Scientist: A tryptophan sits on a helix in the middle of this site, with a tyrosine and charged residues nearby. The target is a ModE family transcriptional regulator from Alphaproteobacteria, possibly just one domain, and the binder is an 89-residue minibinder.

Target: MPDTRLSLRIDLANGSRLGPGKVNLLESVKRCASISAAAREQGMSYRRAWLLIDDMNRAFQVPVVETFPGRSQGKGANVTELGEKLIRLYRDTEARCTAATTEQIVQVEEQTNSEYDAKRVKTDRDPPDAGDA

Starting binder: SDEGFTFDDLRDRAFEIFDEADENNGLSAEELAQLEHMMGSVRVLGRYGAEAAVAFAREVLEEPGKTEPVREAQREIFALLMRYKAANQ

Here is the predicted structure of the unmutated complex.
Amino acid sequence: MPDTRLSLRIDLANGSRLGPGKVNLLESVKRCASISAAAREQGMSYRRAWLLIDDMNRAFQVPVVETFPGRSQGKGANVTELGEKLIRLYRDTEARCTAATTEQIVQVEEQTNSEYDAKRVKTDRDPPDAGDA
Amino acid sequence: SDEGFTFDDLRDRAFEIFDEADENNGLSAEELAQLEHMMGSVRVLGRYGAEAAVAFAREVLEEPGKTEPVREAQREIFALLMRYKAANQ
Repeated sequence: MPDTRLSLRIDLANGSRLGPGKVNLLESVKRCASISAAAREQGMSYRRAWLLIDDMNRAFQVPVVETFPGRSQGKGANVTELGEKLIRLYRDTEARCTAATTEQIVQVEEQTNSEYDAKRVKTDRDPPDAGDA
Repeated sequence: SDEGFTFDDLRDRAFEIFDEADENNGLSAEELAQLEHMMGSVRVLGRYGAEAAVAFAREVLEEPGKTEPVREAQREIFALLMRYKAANQ
């Protein structure tokens, strides 16, 4: 069972987001040097991984994954200097937030129902939820 | 000119070409990497325009050591870029 933990998302003023999905994908691209291999590692389609990378390449001042034919050290994809910086910034922020909130997360976990089943039993028609309720 | 051919149309068709090549041929990891290198031309198109995208794609087409399924798929993607350029000049 996964441990109770903080999940960090940075919502950017330009409308883009930098969350665990994008950063996990960047780390996989760094390891695999291939978007398709990184997508498989993350359990997502190539199309989705491509669109996430494309969004990041548009959201920041320079690309986070390089695809120009200039100096490429190999086939496929390279994480740029900016891409690596964003990984570090995100992971450092995540670690700091986690360390600062350990007590609160424990208290939240203490309120959980041990009988909760994430695979909710379907009824014929569940009504739509009204907002967060 | 093909005035109804948009960037989104090109991108979606390029993904179809990629998926069909893989499904029909069971592409290896190296072949997938070569084909995703060509998919980079679609990102170049969106950021730098059609002239840059065509130049990038032509360079990729000239790279050696490709199997015929990869080469065919890359030619199809190149044709999409040329169609887009013609429709949007």

How do they meet?

Colleague: Every structure and outcome here comes from computation, not measurement. The binder's first two helices cover the target's Tyr46 and Trp50, while its third lies against the target's Thr67, Phe68 and Pro69.

Scientist: What does E63F do, in a binder loop?

Colleague: Predicted affinity falls sharply. Glu63 has no stable contact with the target, and the phenylalanine candidate cannot be placed reliably, so the contacts offer no explanation. The starting design remains the current lead.

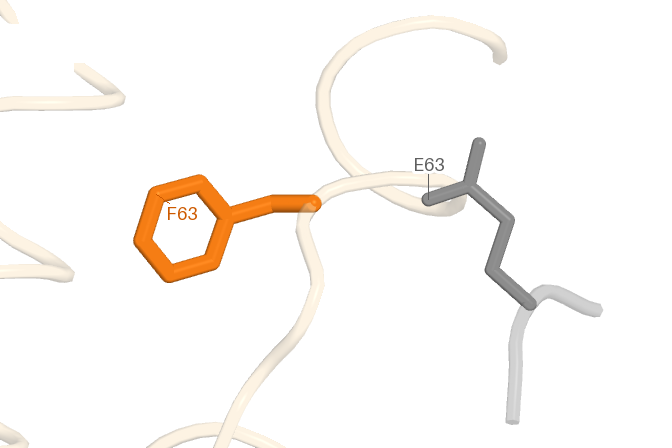
E63F overlaid on the earlier pose, with the old side chain gray and the new one orange; target residues, blue in these close-ups, are too distant to appear. Here and below, any dashes link polar atoms that lie close in one sampled model; the text goes by what most predictions agree on, which may be fewer bonds.

Scientist: And R47Y, on the second helix?

Colleague: It is a poorer predicted binder. The binder's Arg47 hydrogen-bonds to the backbone of the target's Asn57 and rests against Pro63. With tyrosine, the binding position is too uncertain to say what replaces those contacts.

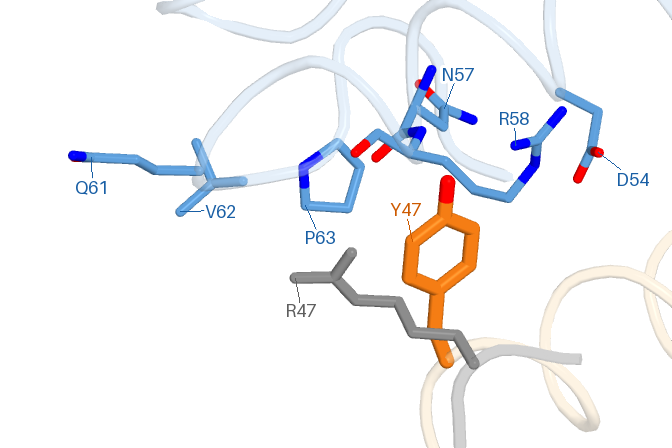
R47Y with the target's Asp54, Asn57, Arg58, Gln61, Val62 and Pro63.

Scientist: What about its neighbour, with Y48L?

Colleague: The modelled interaction gets weaker. The binder's Tyr48 only grazes the target's Phe68, and leucine yields no dependable arrangement. So light a contact hardly accounts for the loss.

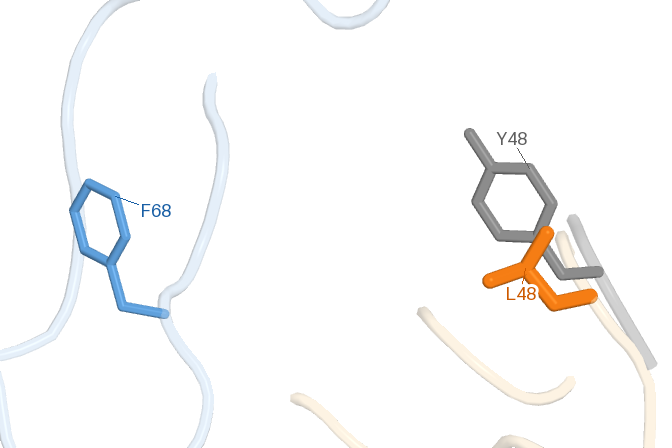
Y48L with the target's Phe68.

Scientist: How does F15H fare, on the first helix?

Colleague: Predicted binding is greatly reduced. The binder's Phe15 lies against the target's Tyr46, Arg47 and Trp50. The histidine candidate has no convincing placement; its smaller, more polar ring probably suits that patch less well.

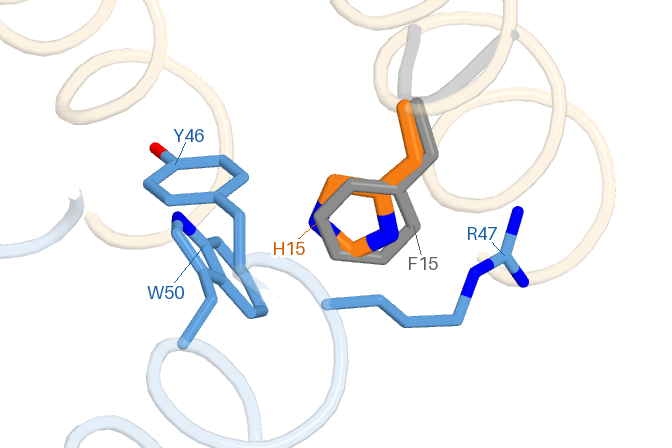
F15H overlaid on the earlier pose, with the target's Tyr46, Arg47 and Trp50.

Scientist: Back at position 48, what does Y48W give?

Colleague: A much poorer predicted binder. Tyrosine's light touch on the target's Phe68 gives way to an unresolved complex. Since leucine loses too, this position may need tyrosine's particular shape or its hydroxyl.

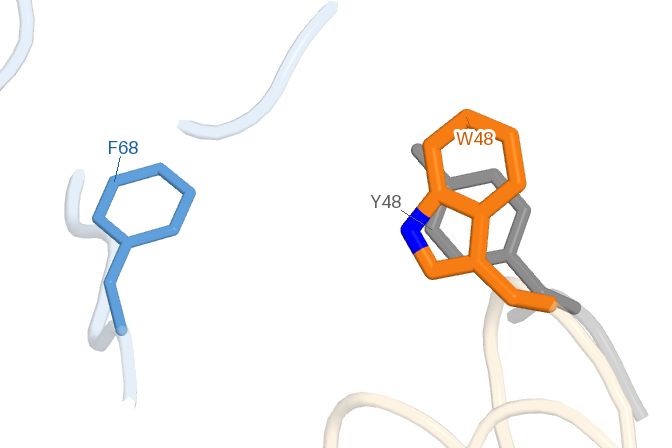
Y48W with the target's Phe68.

Scientist: What happens with F7R, early in the first helix?

Colleague: Predicted affinity rises, and this becomes the current lead. The binder's Phe7 has no lasting contact, whereas arginine forms a salt bridge with the target's Asp54. That pairing seems to outweigh the like charge of the target's nearby Arg58. The binder's His37 and Glu63 also gain hydrogen bonds to the target backbone, at Phe68 and Gly70 respectively.

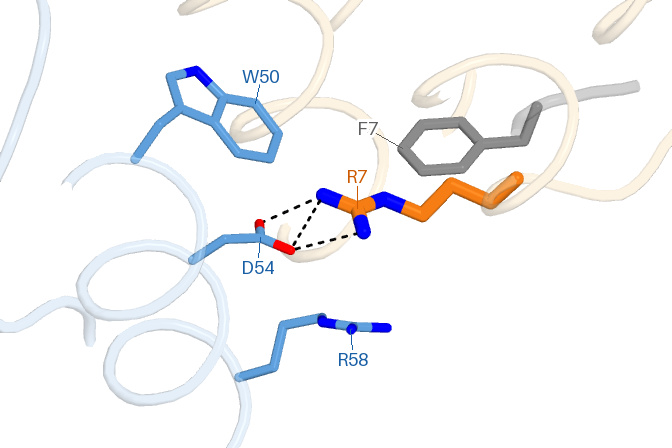
F7R with the target's Trp50, Asp54 and Arg58.

Scientist: With Arg7 in place, what about D19E?

Colleague: Predicted affinity is far lower. The binder's Asp19, on the first helix, has no regular partner on the target, and the glutamate candidate finds no reliable position. The contacts don't reveal why one extra methylene costs so much.

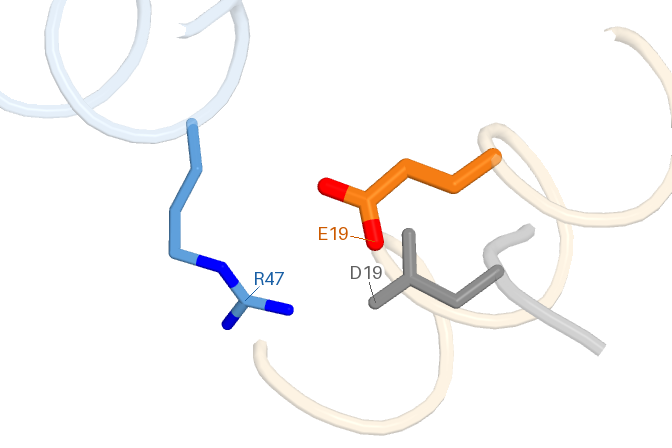
D19E with the target's Arg47.

Scientist: And G46N, on the second helix?

Colleague: The modelled interaction gets much weaker. The binder's Gly46 just brushes the target's Arg58, and with asparagine the placement is uncertain. There may be little room for a side chain here.

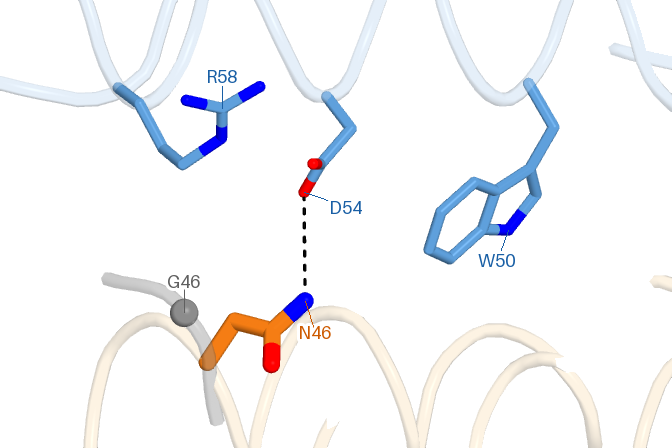
G46N with the target's Trp50, Asp54 and Arg58.

Scientist: How does R7M compare with the current lead?

Colleague: Predicted binding is reduced. Methionine gives up the salt bridge to the target's Asp54 and holds no contact of its own. The binder's Phe56 and Glu59 also leave the target's Pro69, and Arg11 leaves Leu51, although Phe15 picks up Leu51 and Glu36 bonds to the backbone of Ile35. Arginine beats two nonpolar residues here, which suggests that its charge matters, and it stays.

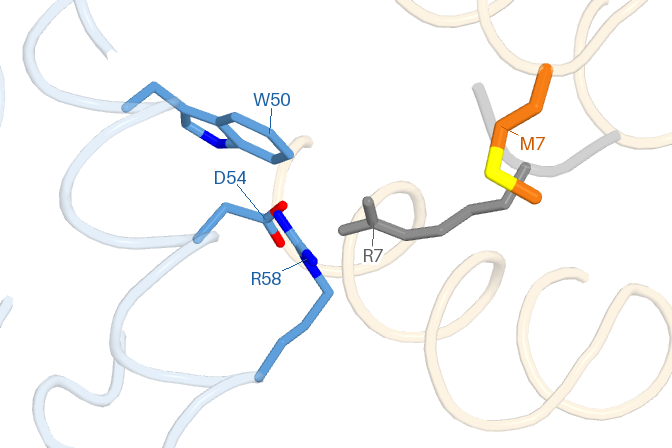
R7M with the target's Trp50, Asp54 and Arg58.

Scientist: What does F15Y do?

Colleague: Predicted affinity falls steeply. Phenylalanine's packing against the target's Tyr46, Arg47 and Trp50 is replaced by no trustworthy arrangement, though tyrosine adds only a hydroxyl. Taken with histidine, this suggests the spot wants a wholly nonpolar ring.

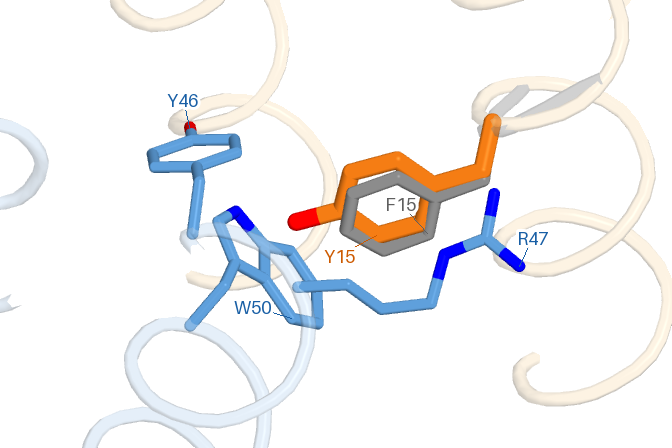
F15Y overlaid on the earlier pose, with the target's Tyr46, Arg47 and Trp50.

Scientist: And E36Y, on the second helix?

Colleague: That candidate is a far poorer predicted binder. The binder's Glu36 hydrogen-bonds to the target's Ser36 and leans on Tyr46. Tyrosine leaves the complex poorly defined, plausibly because a bulky ring cannot stand in for a carboxylate accepting that bond.

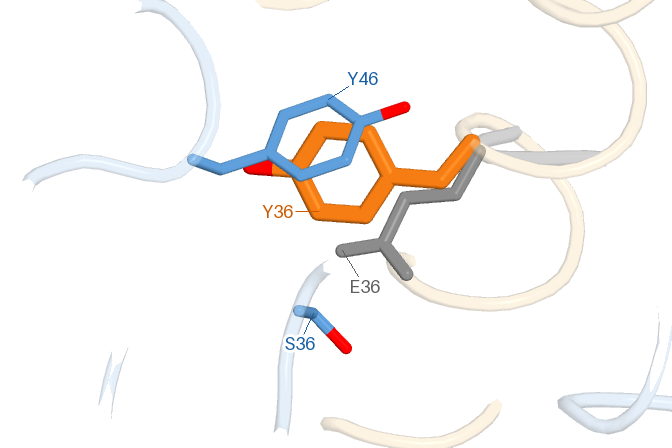
E36Y overlaid on the earlier pose, with the target's Ser36 and Tyr46.

Scientist: What about Q34T, on the same helix?

Colleague: Predicted binding is essentially unchanged. The binder's Gln34 makes no persistent contact, and threonine only skims the target's Arg71. The position appears peripheral, and the current lead keeps glutamine.

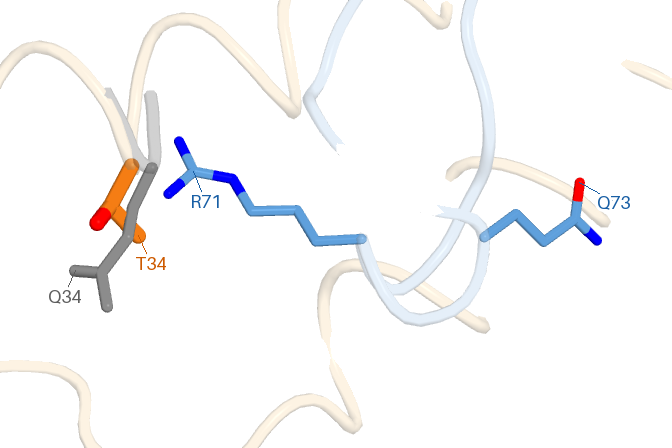
Q34T with the target's Arg71 and Gln73.

Scientist: Further along that helix, how does R43L fare?

Colleague: The modelled interaction gets stronger, so leucine joins Arg7 in the current lead. Both the old and new side chains lie against the target's Trp50 and Asp54, but compact, nonpolar leucine probably fits the tryptophan better. The binder also gains two contacts with the target's Tyr46: a backbone hydrogen bond involving Glu36, and packing from Met39.

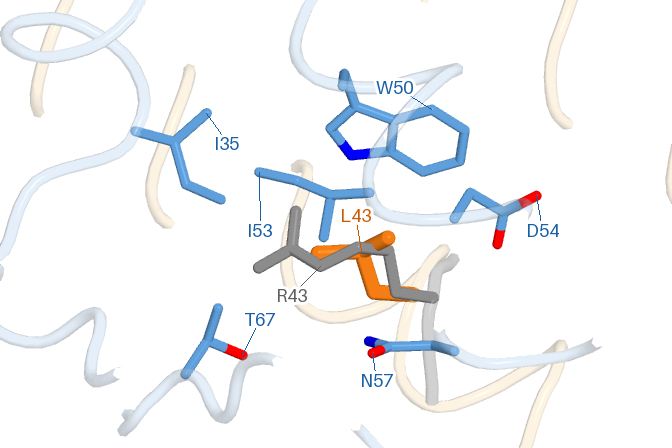
R43L with the target's Ile35, Trp50, Ile53, Asp54, Asn57 and Thr67.

Scientist: What does D19E do in this background?

Colleague: Predicted affinity stays about level. The binder's Asp19 now just reaches the target's Arg47, and the longer glutamate makes a salt bridge with it. Exposed salt bridges often add little, since water competes for both charges. The earlier heavy loss is absent with Leu43 present, but aspartate stays.

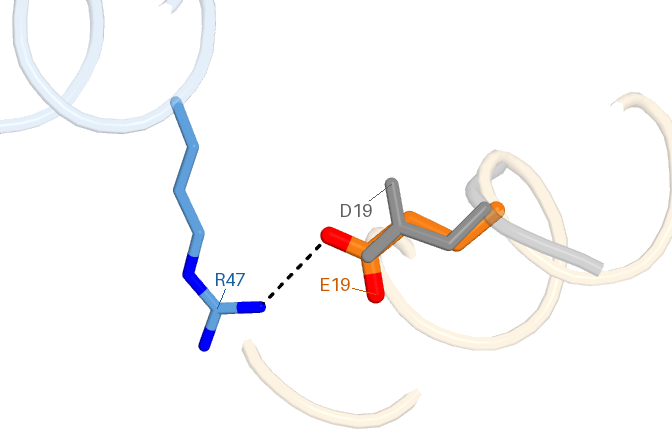
D19E with the target's Arg47.

Scientist: And R47Y, on the current lead?

Colleague: Predicted affinity is higher, and the replacement is kept. The binder's Arg47 here bonds to the backbone of the target's Gln61 and touches Pro63. Tyrosine keeps Pro63, adds packing on Asn57 and hydrogen-bonds to the backbone of Thr67, while the binder's Leu43 gains the target's Ile53. This same replacement loses on the starting design, so its benefit seems to depend on F7R, R43L or both.

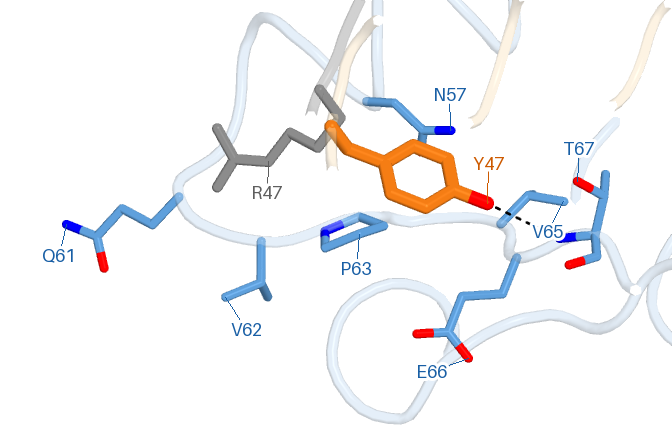
R47Y with the target's Asn57, Gln61, Val62, Pro63, Val65, Glu66 and Thr67.

Scientist: What comes of H37A, on the second helix?

Colleague: Predicted binding is improved, and alanine is carried forward. The binder's His37 rests against the target's Pro69 and Arg71, while alanine has no steady contact. Losing contacts doesn't explain a gain, though alanine favors helices and might relieve crowding beside that target loop.

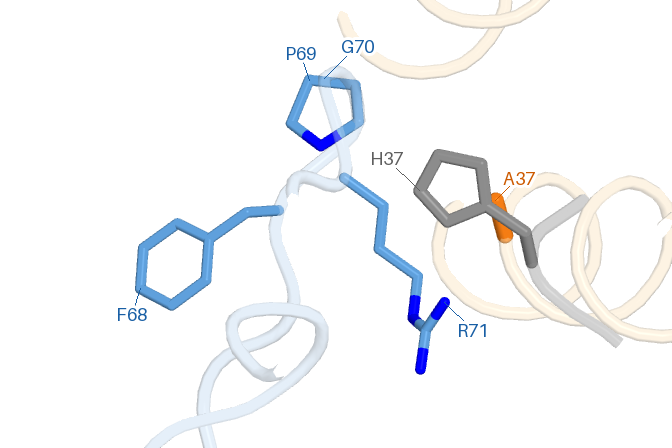
H37A with the target's Phe68, Pro69, Gly70 and Arg71.

Scientist: Which design is best overall?

Colleague: The one carrying F7R/H37A/R43L/R47Y. Its predicted affinity is far higher than the starting design's, and its interface is modelled with confidence.

Final binder: SDEGFTRDDLRDRAFEIFDEADENNGLSAEELAQLEAMMGSVLVLGYYGAEAAVAFAREVLEEPGKTEPVREAQREIFALLMRYKAANQ

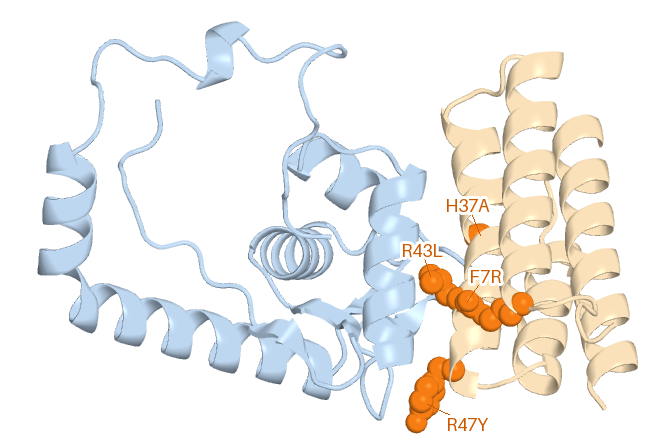
The final complex, with the target pale blue, the binder pale orange and side chains that differ from the start as orange spheres.

Scientist: So what does this target want from a binder?

Colleague: The predictions favor a nonpolar core over the target's Tyr46 and Trp50. The binder supplies it with Phe15, Phe18, Met39, Val42 and Leu43; phenylalanine is preferred at 15, and leucine over arginine at 43. Around that core, they favor polar partners: the binder's Arg7 for the target's Asp54, and Glu36 for Ser36. In the final model, the binder's Asp8 and Asp19 also pair with the target's Arg58 and Arg47 respectively.

Beside the core, the binder's Tyr47 and Tyr48 cover the target's Pro63, with Tyr48 hydrogen-bonding to Glu66, and the binder's Phe56, Glu59 and Val60 meet Pro69. Tyrosine at 47 is favored only after the earlier replacements, and alanine is preferred to histidine at 37.

On the binder, the predictions argue against polar rings at 15, nonpolar residues at 7, tyrosine at 36, asparagine for Gly46, leucine or tryptophan for Tyr48, and phenylalanine for Glu63. They also favor judging each replacement in its current background, because the same one can fare differently once other positions change.